Minibinder designs against a Chloroflexota single-stranded DNA-binding protein

Target sequence: MSWNNDCRFIGNITHPPHFQRVGESRLPFLRLYLAVDDGREHTAYVRVVAYGDVALLTYPYLQAGSKIMVQARYRQRRRHDRNEKVHEFVADHIVFIDKIDWERGDAARARLQAAQEVSLAGGL

Starting binder: HRSEKESFKIYDEMQKEFEEVKKKVRKALKKRSRKLREEAFRMLDEYIKKAKKYGLPGHVGKLRIARKRLEEQEAAQ

Modelled complex:
């Protein structure tokens, strides 16, 4: 982890979270947009992405409107199908500030995990 | 009512605790000791309760998998 590239945001998810598996490895991928207040009647909209275990284990519990905290790293990425750079924050940690509906989220997790490989346990 | 500053501080403390729980689980799995496994179950279950309370489904998910591995070891002994 880069100690000089460490960003923290608290905000509300503005759009339904997007989840997909990308590349030949079928890597879990999550994309969120957060509305973050700056305390001056302005809202910043922050693009947050996550990969792997972070994406897979948090997606089932995320909803539009959820208030979350993210700890992330900033990056620029060039889109391979366009000549433009994308500015995004790669979440290392996602924390729910709002109360989680654990019953609904656990059911969604079980459905998602029925299709997943055993890689999650490897992080022990 | 928890402030944003407190939320970051709570998370940082819980991350340290999470790492200690993972260490205990790894040791129990490696040593195959009933005593270590039972202690790991207790620490796991206690931490999962906290992780649910403080909004950490990622930690809950990882430790549920760890718990299943310990259960499999127990059944094999």
């Amino acid at each position: 982890m880069s100690w000089n590239n460490d960003c923290r945001f608290i905000g509300n998810i503005t759009h339904p979270p997007h989840f997909q598996r990308v590349g030949e490895s079928r890597l879990p991928f999550l994309r969120l947009y957060l509305a973050v207040d700056d305390g001056r009647e302005h809202t910043a909209y922050v693009r947050v992405v996550a990969y792997g275990d972070v994406a897979l284990l948090t997606y089932p519990y995320l909803q539009a409107g959820s208030k979350i905290m993210v700890q992330a790293r900033y990056r620029q990425r060039r889109r391979h199908d366009r000549n433009e750079k994308v500015h995004e924050f790669v979440a290392d940690h996602i924390v729910f500030i709002d109360k989680i509906d654990w019953e609904r989220g656990d059911a969604a997790r079980a459905r998602l995990q029925a299709a997943q490989e055993v890689s999650l346990a490897g992080g022990l | 009512h928890r402030s944003e500053k407190e939320s970051f501080k709570i998370y940082d403390e819980m991350q340290k605790e999470f790492e200690e729980v993972k260490k205990k689980v790894r040791k129990a799995l490696k040593k195959r000791s009933r005593k270590l496994r039972e202690e790991a179950f207790r620490m796991l279950d206690e931490y999962i309760k906290k992780a649910k309370k403080y909004g950490l489904p990622g930690h809950v998910g990882k430790l549920r998998i760890a718990r299943k591995r310990l259960e499999e070891q127990e059944a094999a002994q």

All structures and binding effects here are computed, not measured.

1. Entry for isoleucine in place of the binder's Phe8, valine for Arg26, methionine for Lys52 and leucine for Gly61: relative to the parent, here the starting binder, predicted binding deteriorates sharply. The smaller Ile8 no longer reaches target Met69, Val26 loses target Leu124, and binder Arg64 loses its salt bridge to target Asp106. New contacts from Met52 and Leu61 apparently do not compensate.

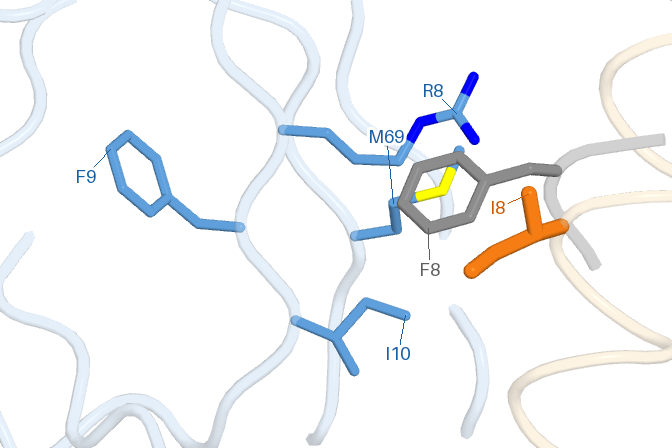
Isoleucine in place of Phe8 near target Arg8, Ile10 and Met69, with the old side chain gray, the new orange and target residues blue. Here and below, any dashes link polar atoms that lie close in one sampled model; the text counts only contacts that most of the models share.

2. Note: proline in place of Phe8, glutamine for both Lys52 and Lys62, and valine for Arg69 are expected to weaken the complex greatly. No reliable bound structure emerges, so new contacts are unknown. Proline may disrupt the first helix, and glutamine cannot keep Lys62's salt bridge to target Asp53.

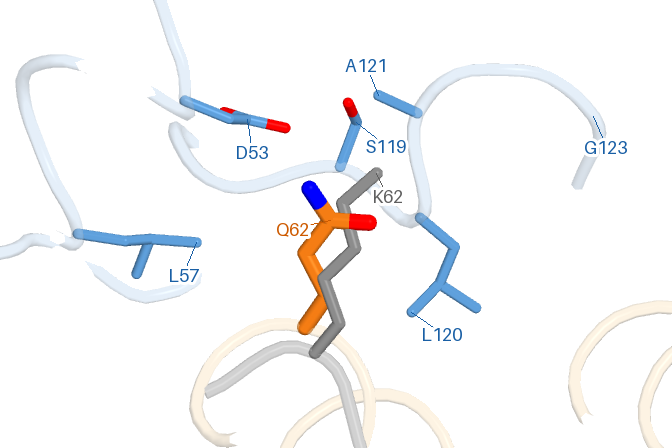
Glutamine in place of Lys62, with target Asp53, Leu57 and Leu120.

3. As a variant of the parent, the design with isoleucine in place of Glu4, tyrosine for Phe8 and glutamate for Pro57 is predicted to bind far more weakly. Its placement is uncertain. Pro57 nestles among target Tyr61, Phe96, Ile100 and Trp102, a hydrophobic patch that may suit a charge poorly.

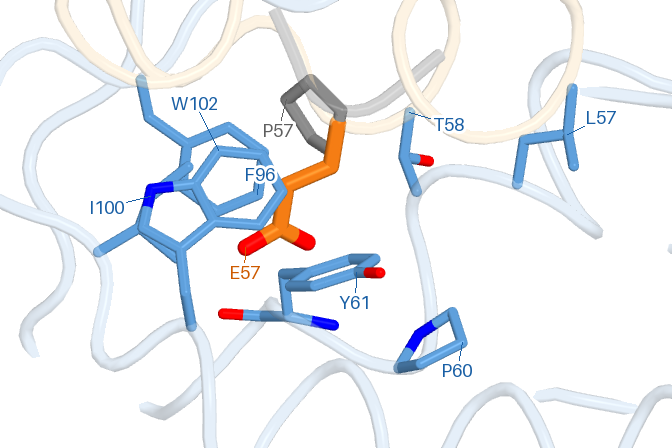
Glutamate in place of Pro57, laid onto the parent's pose, with target Tyr61, Phe96, Ile100 and Trp102.

4. Put simply, phenylalanine in place of Tyr11, methionine for Leu56, aspartate for Gly58 and isoleucine for Lys62 make the binder stick more tightly in the prediction. Phe11 still covers target Met69, His93 and Val95, so the lost hydrogen bond to His93 seems dispensable. Ile62 trades its salt bridge for hydrophobic contact with target Leu57 and Leu120. Met56 stays on target Val95, while Asp58 only grazes the surface. All four changes pass into the new parent.

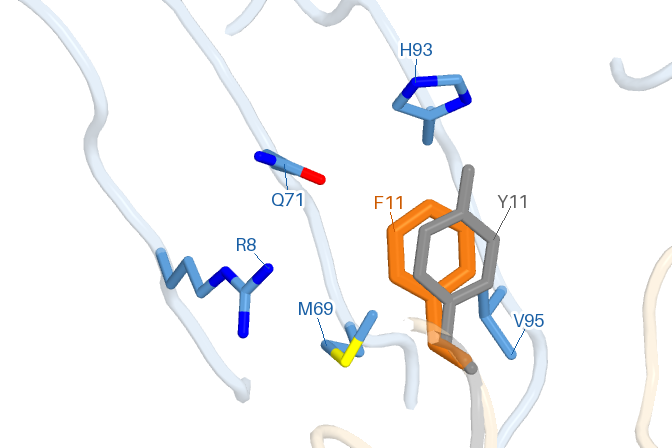
Phenylalanine in place of Tyr11, with target Met69, His93 and Val95.

5. Leucine in place of Ser7, histidine for Phe11, arginine for Lys52 and glutamate for Pro57 leave a weaker predicted binder. His11 loses target Val95, Glu57 loses target Ile100, and binder Val60 leaves target Trp102. Arg52 and Glu57 form salt bridges with target Asp106 and Arg109 respectively, but each also approaches a like charge, which may cancel the benefit.

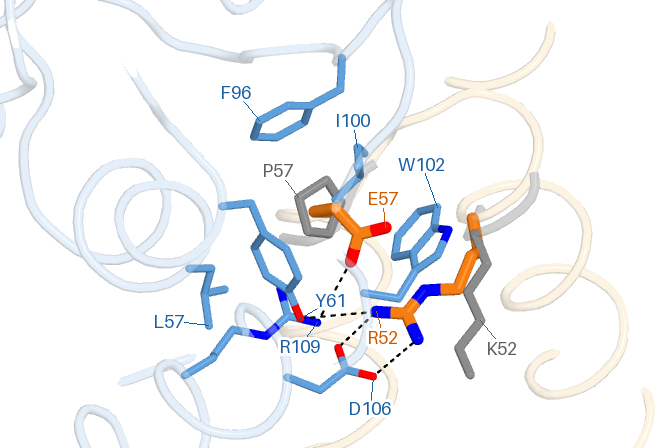
Glutamate in place of Pro57 and arginine for Lys52, with target Trp102, Asp106 and Arg109.

6. Entry for methionine in place of Phe8 and Gln15, and tyrosine for Met56: computed binding improves over the parent. Met15 rests against target His93, which glutamine only brushed, and Tyr56 keeps target Val95. Met8 gives up target Arg8, but binder Phe11 picks it up. Broader packing along the first helix may explain the gain, and this design becomes the parent.

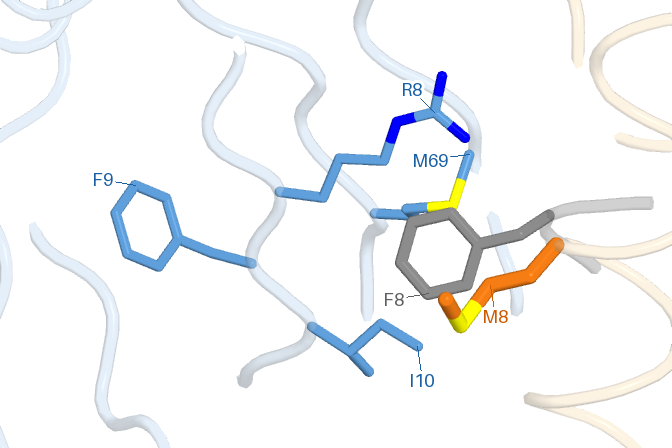
Methionine in place of Phe8, with target Arg8, Ile10 and Met69.

7. Note: aspartate in place of Glu4, phenylalanine for Met15, lysine for Arg26 and leucine for Tyr56 are expected to weaken the complex. Asp4 lacks the parent's salt bridge to target Lys67. Phe15 adds contact with target Val95, but binder Phe11 loses target Arg8, Gln71 and His93, perhaps crowded by the new ring one helical turn away.

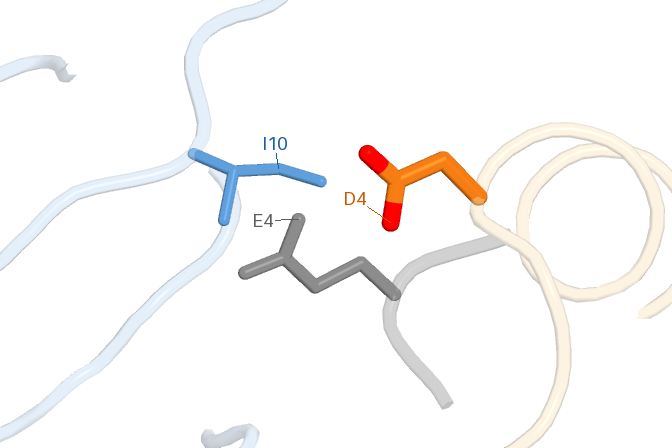
Aspartate in place of Glu4 beside target Ile10, with the parent laid onto the new pose.

8. Against the parent, a variant with aspartate in place of Phe11, phenylalanine for Tyr56 and methionine for Ile65 is a much weaker predicted binder. Asp11 hydrogen-bonds to target His93 but covers little of the strand surface that the ring occupied. Met65 loses target Val118 and Leu120, so hydrophobic packing thins on two helices at once.

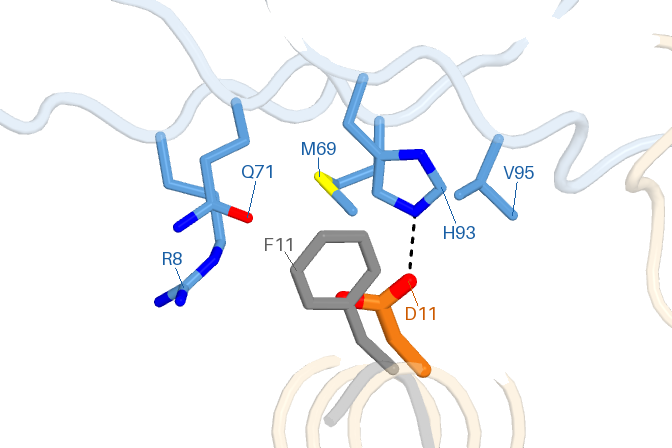
Aspartate in place of Phe11, with target Met69, His93 and Val95.

9. Put simply, leucine in place of Glu4 and Ala66, with tyrosine for Lys52, is predicted to make the binder stick far less tightly. Leu4 keeps target Ile10 but cannot pair with target Lys67. Tyr52 still meets target Trp102, and Leu66 finds no lasting partner. Binder Met8 and Ile65 also lose packing, which may contribute.

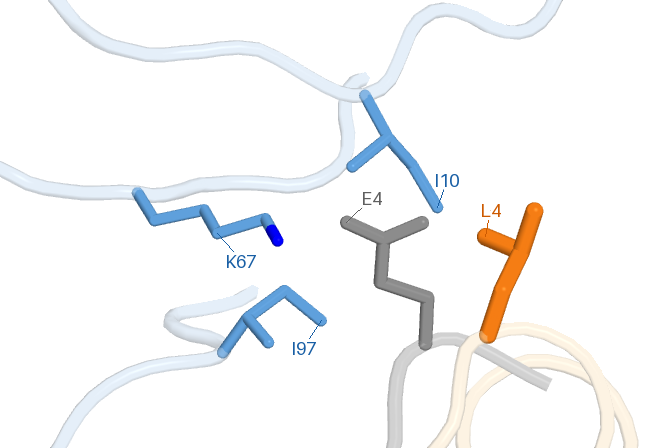
Leucine in place of Glu4, with target Ile10, Lys67 and Ile97.

10. Histidine in place of Phe11, serine for Arg26, leucine for Lys52 and glycine for Ala66 leave a much weaker binder in the model. His11 hydrogen-bonds to target Gln71 but loses target Arg8 and Val95. Ser26 is probably too short to reach target Leu124, and glycine may loosen the third helix.

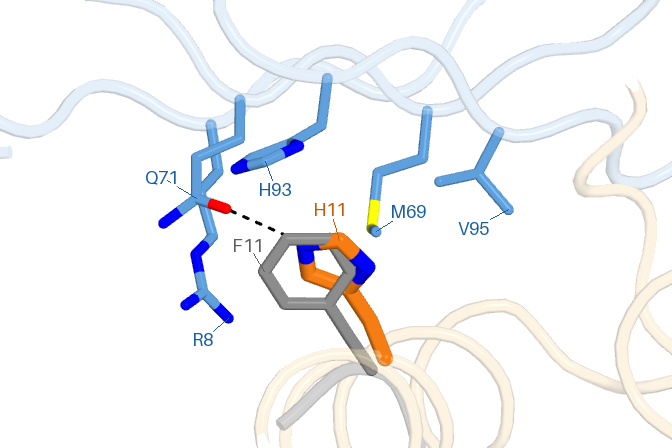
Histidine in place of Phe11, with target Arg8, Gln71 and Val95.

11. Entry for phenylalanine in place of Ala51, leucine for Pro57, glutamate for Asp58 and histidine for Arg69: predicted binding is about unchanged, and the parent stays. Binder Leu57 keeps all of proline's hydrophobic partners. Glu58 and binder His59 gain hydrogen bonds to target His93, perhaps offsetting the loss of binder Val60's packing and Arg64's salt bridge.

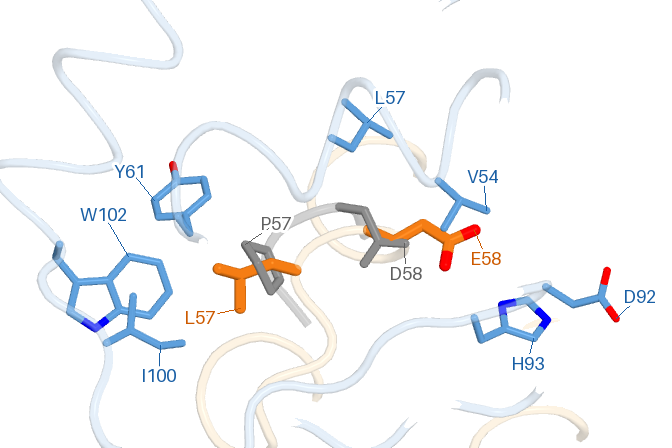
Leucine in place of Pro57 and glutamate for Asp58, with target Tyr61, His93 and Trp102.

12. Note: glycine in place of Phe11, isoleucine for Lys22 and leucine for Ile62 are expected to weaken the complex severely. Glycine has no side chain to cover the target's strands, the likeliest cause, and the binder shifts. Ile22 settles against target Leu124, while Leu62 exchanges target Leu120 for Val118.

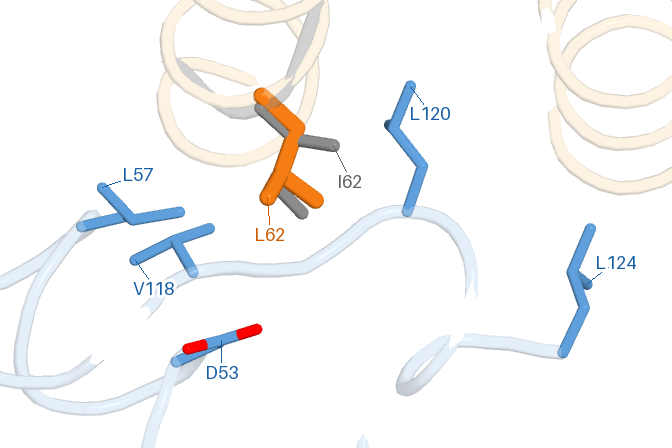
Leucine in place of Ile62, with target Leu57, Val118 and Leu120.

13. As a variant of the parent, the design with glutamine in place of Glu4, tryptophan for Phe11 and aspartate for Pro57 is a far weaker predicted binder. No dependable binding arrangement appears. Tryptophan may be too bulky, and aspartate puts a charge at the hydrophobic patch, but their effects cannot be separated.

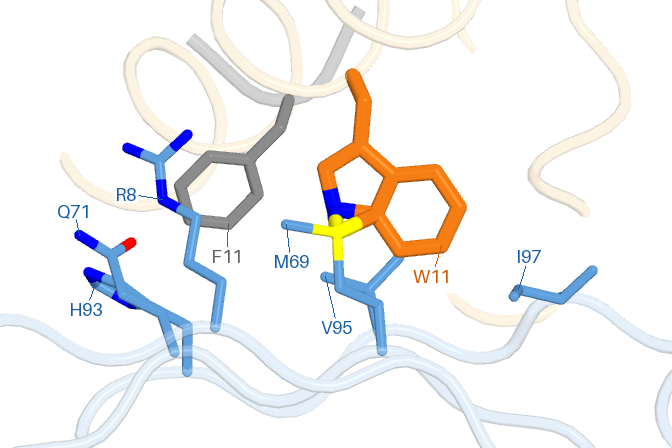
Tryptophan in place of Phe11, with target Met69, His93 and Val95.

14. Put simply, aspartate in place of Glu4, histidine for Phe11 and tyrosine for Met15 make the modelled binder stick less tightly. Asp4 keeps the salt bridge to target Lys67 this time, and Tyr15 stays on target His93. His11 hydrogen-bonds to target Gln71 and His93 yet again misses Val95, suggesting that nonpolar coverage matters more here.

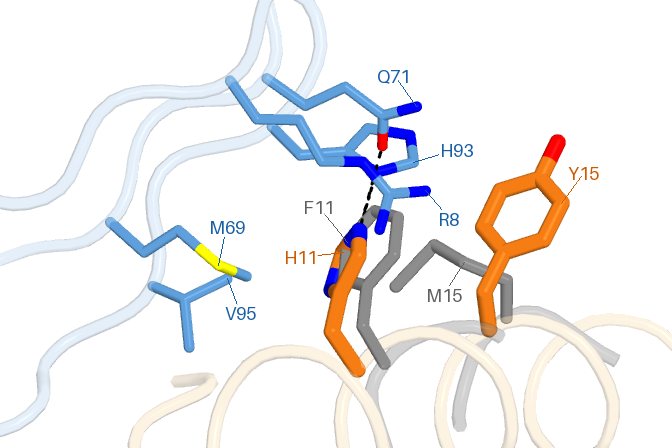
Histidine in place of Phe11 and tyrosine for Met15, with target Gln71, His93 and Val95.

15. Leucine in place of Val25, asparagine for Lys52 and tyrosine for Arg64 leave a far weaker predicted binder. Leu25 and Asn52 retain target Leu124 and Trp102 respectively, while Tyr64 forfeits the salt bridge to target Asp106. Design 11 loses that bridge without a net cost, so the contacts do not fully explain this drop.

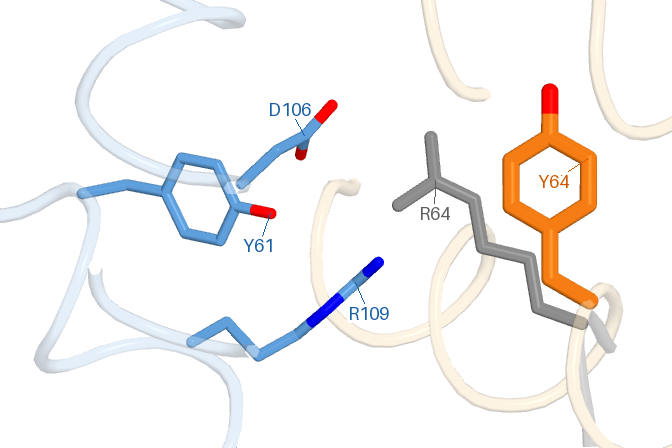
Tyrosine in place of Arg64, with target Tyr61, Asp106 and Arg109.

16. Entry for phenylalanine in place of Met8, glycine for Ala51, methionine for Tyr56 and threonine for His59: relative to the parent, predicted binding improves. Phe8 again spans target Arg8, Ile10 and Met69. Binder Lys52 gains a backbone hydrogen bond to target Trp102, and binder Asp58 hydrogen-bonds to target His93. Together these seem to outweigh the loss of Glu4's salt bridge and some packing on target Leu57. All four changes are kept.

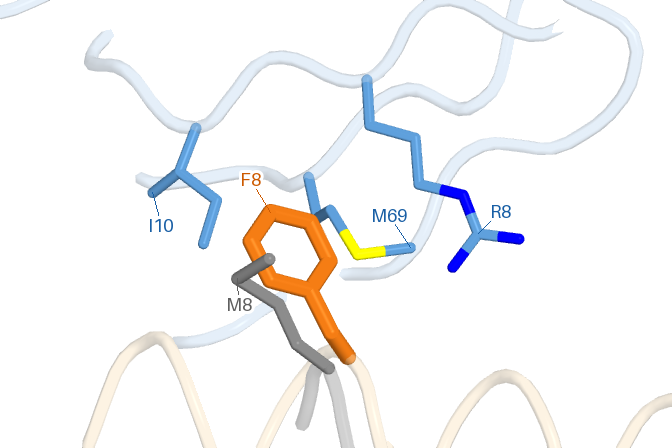
Phenylalanine in place of Met8, with target Arg8, Ile10 and Met69.

Design 16 is the best overall, with a confidently modelled interface and far stronger predicted binding than the start. It carries Phe11, Met15, Gly51, Met56, Asp58, Thr59 and Ile62, with Phe8 restored.

Final binder: HRSEKESFKIFDEMMKEFEEVKKKVRKALKKRSRKLREEAFRMLDEYIKKGKKYGMPDTVGILRIARKRLEEQEAAQ

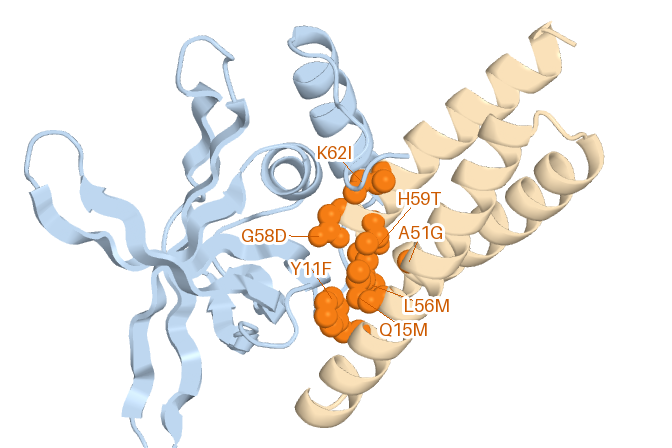
The final complex, with the target pale blue, the binder pale orange and side chains that differ from the start as orange spheres.

Because changes come in groups, preferences at single positions remain inferences. On the target's strands, the predictions favor large nonpolar side chains from the binder's first helix: phenylalanine or methionine at 8 against Ile10 and Met69, phenylalanine at 11 across Met69, His93 and Val95, and methionine at 15 against His93. Binder Asp12 adds a salt bridge to target Arg8.

At the target patch of Tyr61, Phe96, Ile100 and Trp102, they favor proline at binder position 57, with leucine apparently tolerated, flanked by Lys52 and Val60. The best design also sets Met56 on target Val95, Asp58 against target His93, Arg64 against target Asp106, Ile65 on target Val118 and Leu120, and Arg26 on target Leu124.

The predictions disfavor histidine, aspartate, glycine or tryptophan at binder position 11, acidic residues at 57, and replacement of Glu4 or Lys52. Extra polar contacts do not appear to repay lost hydrophobic packing.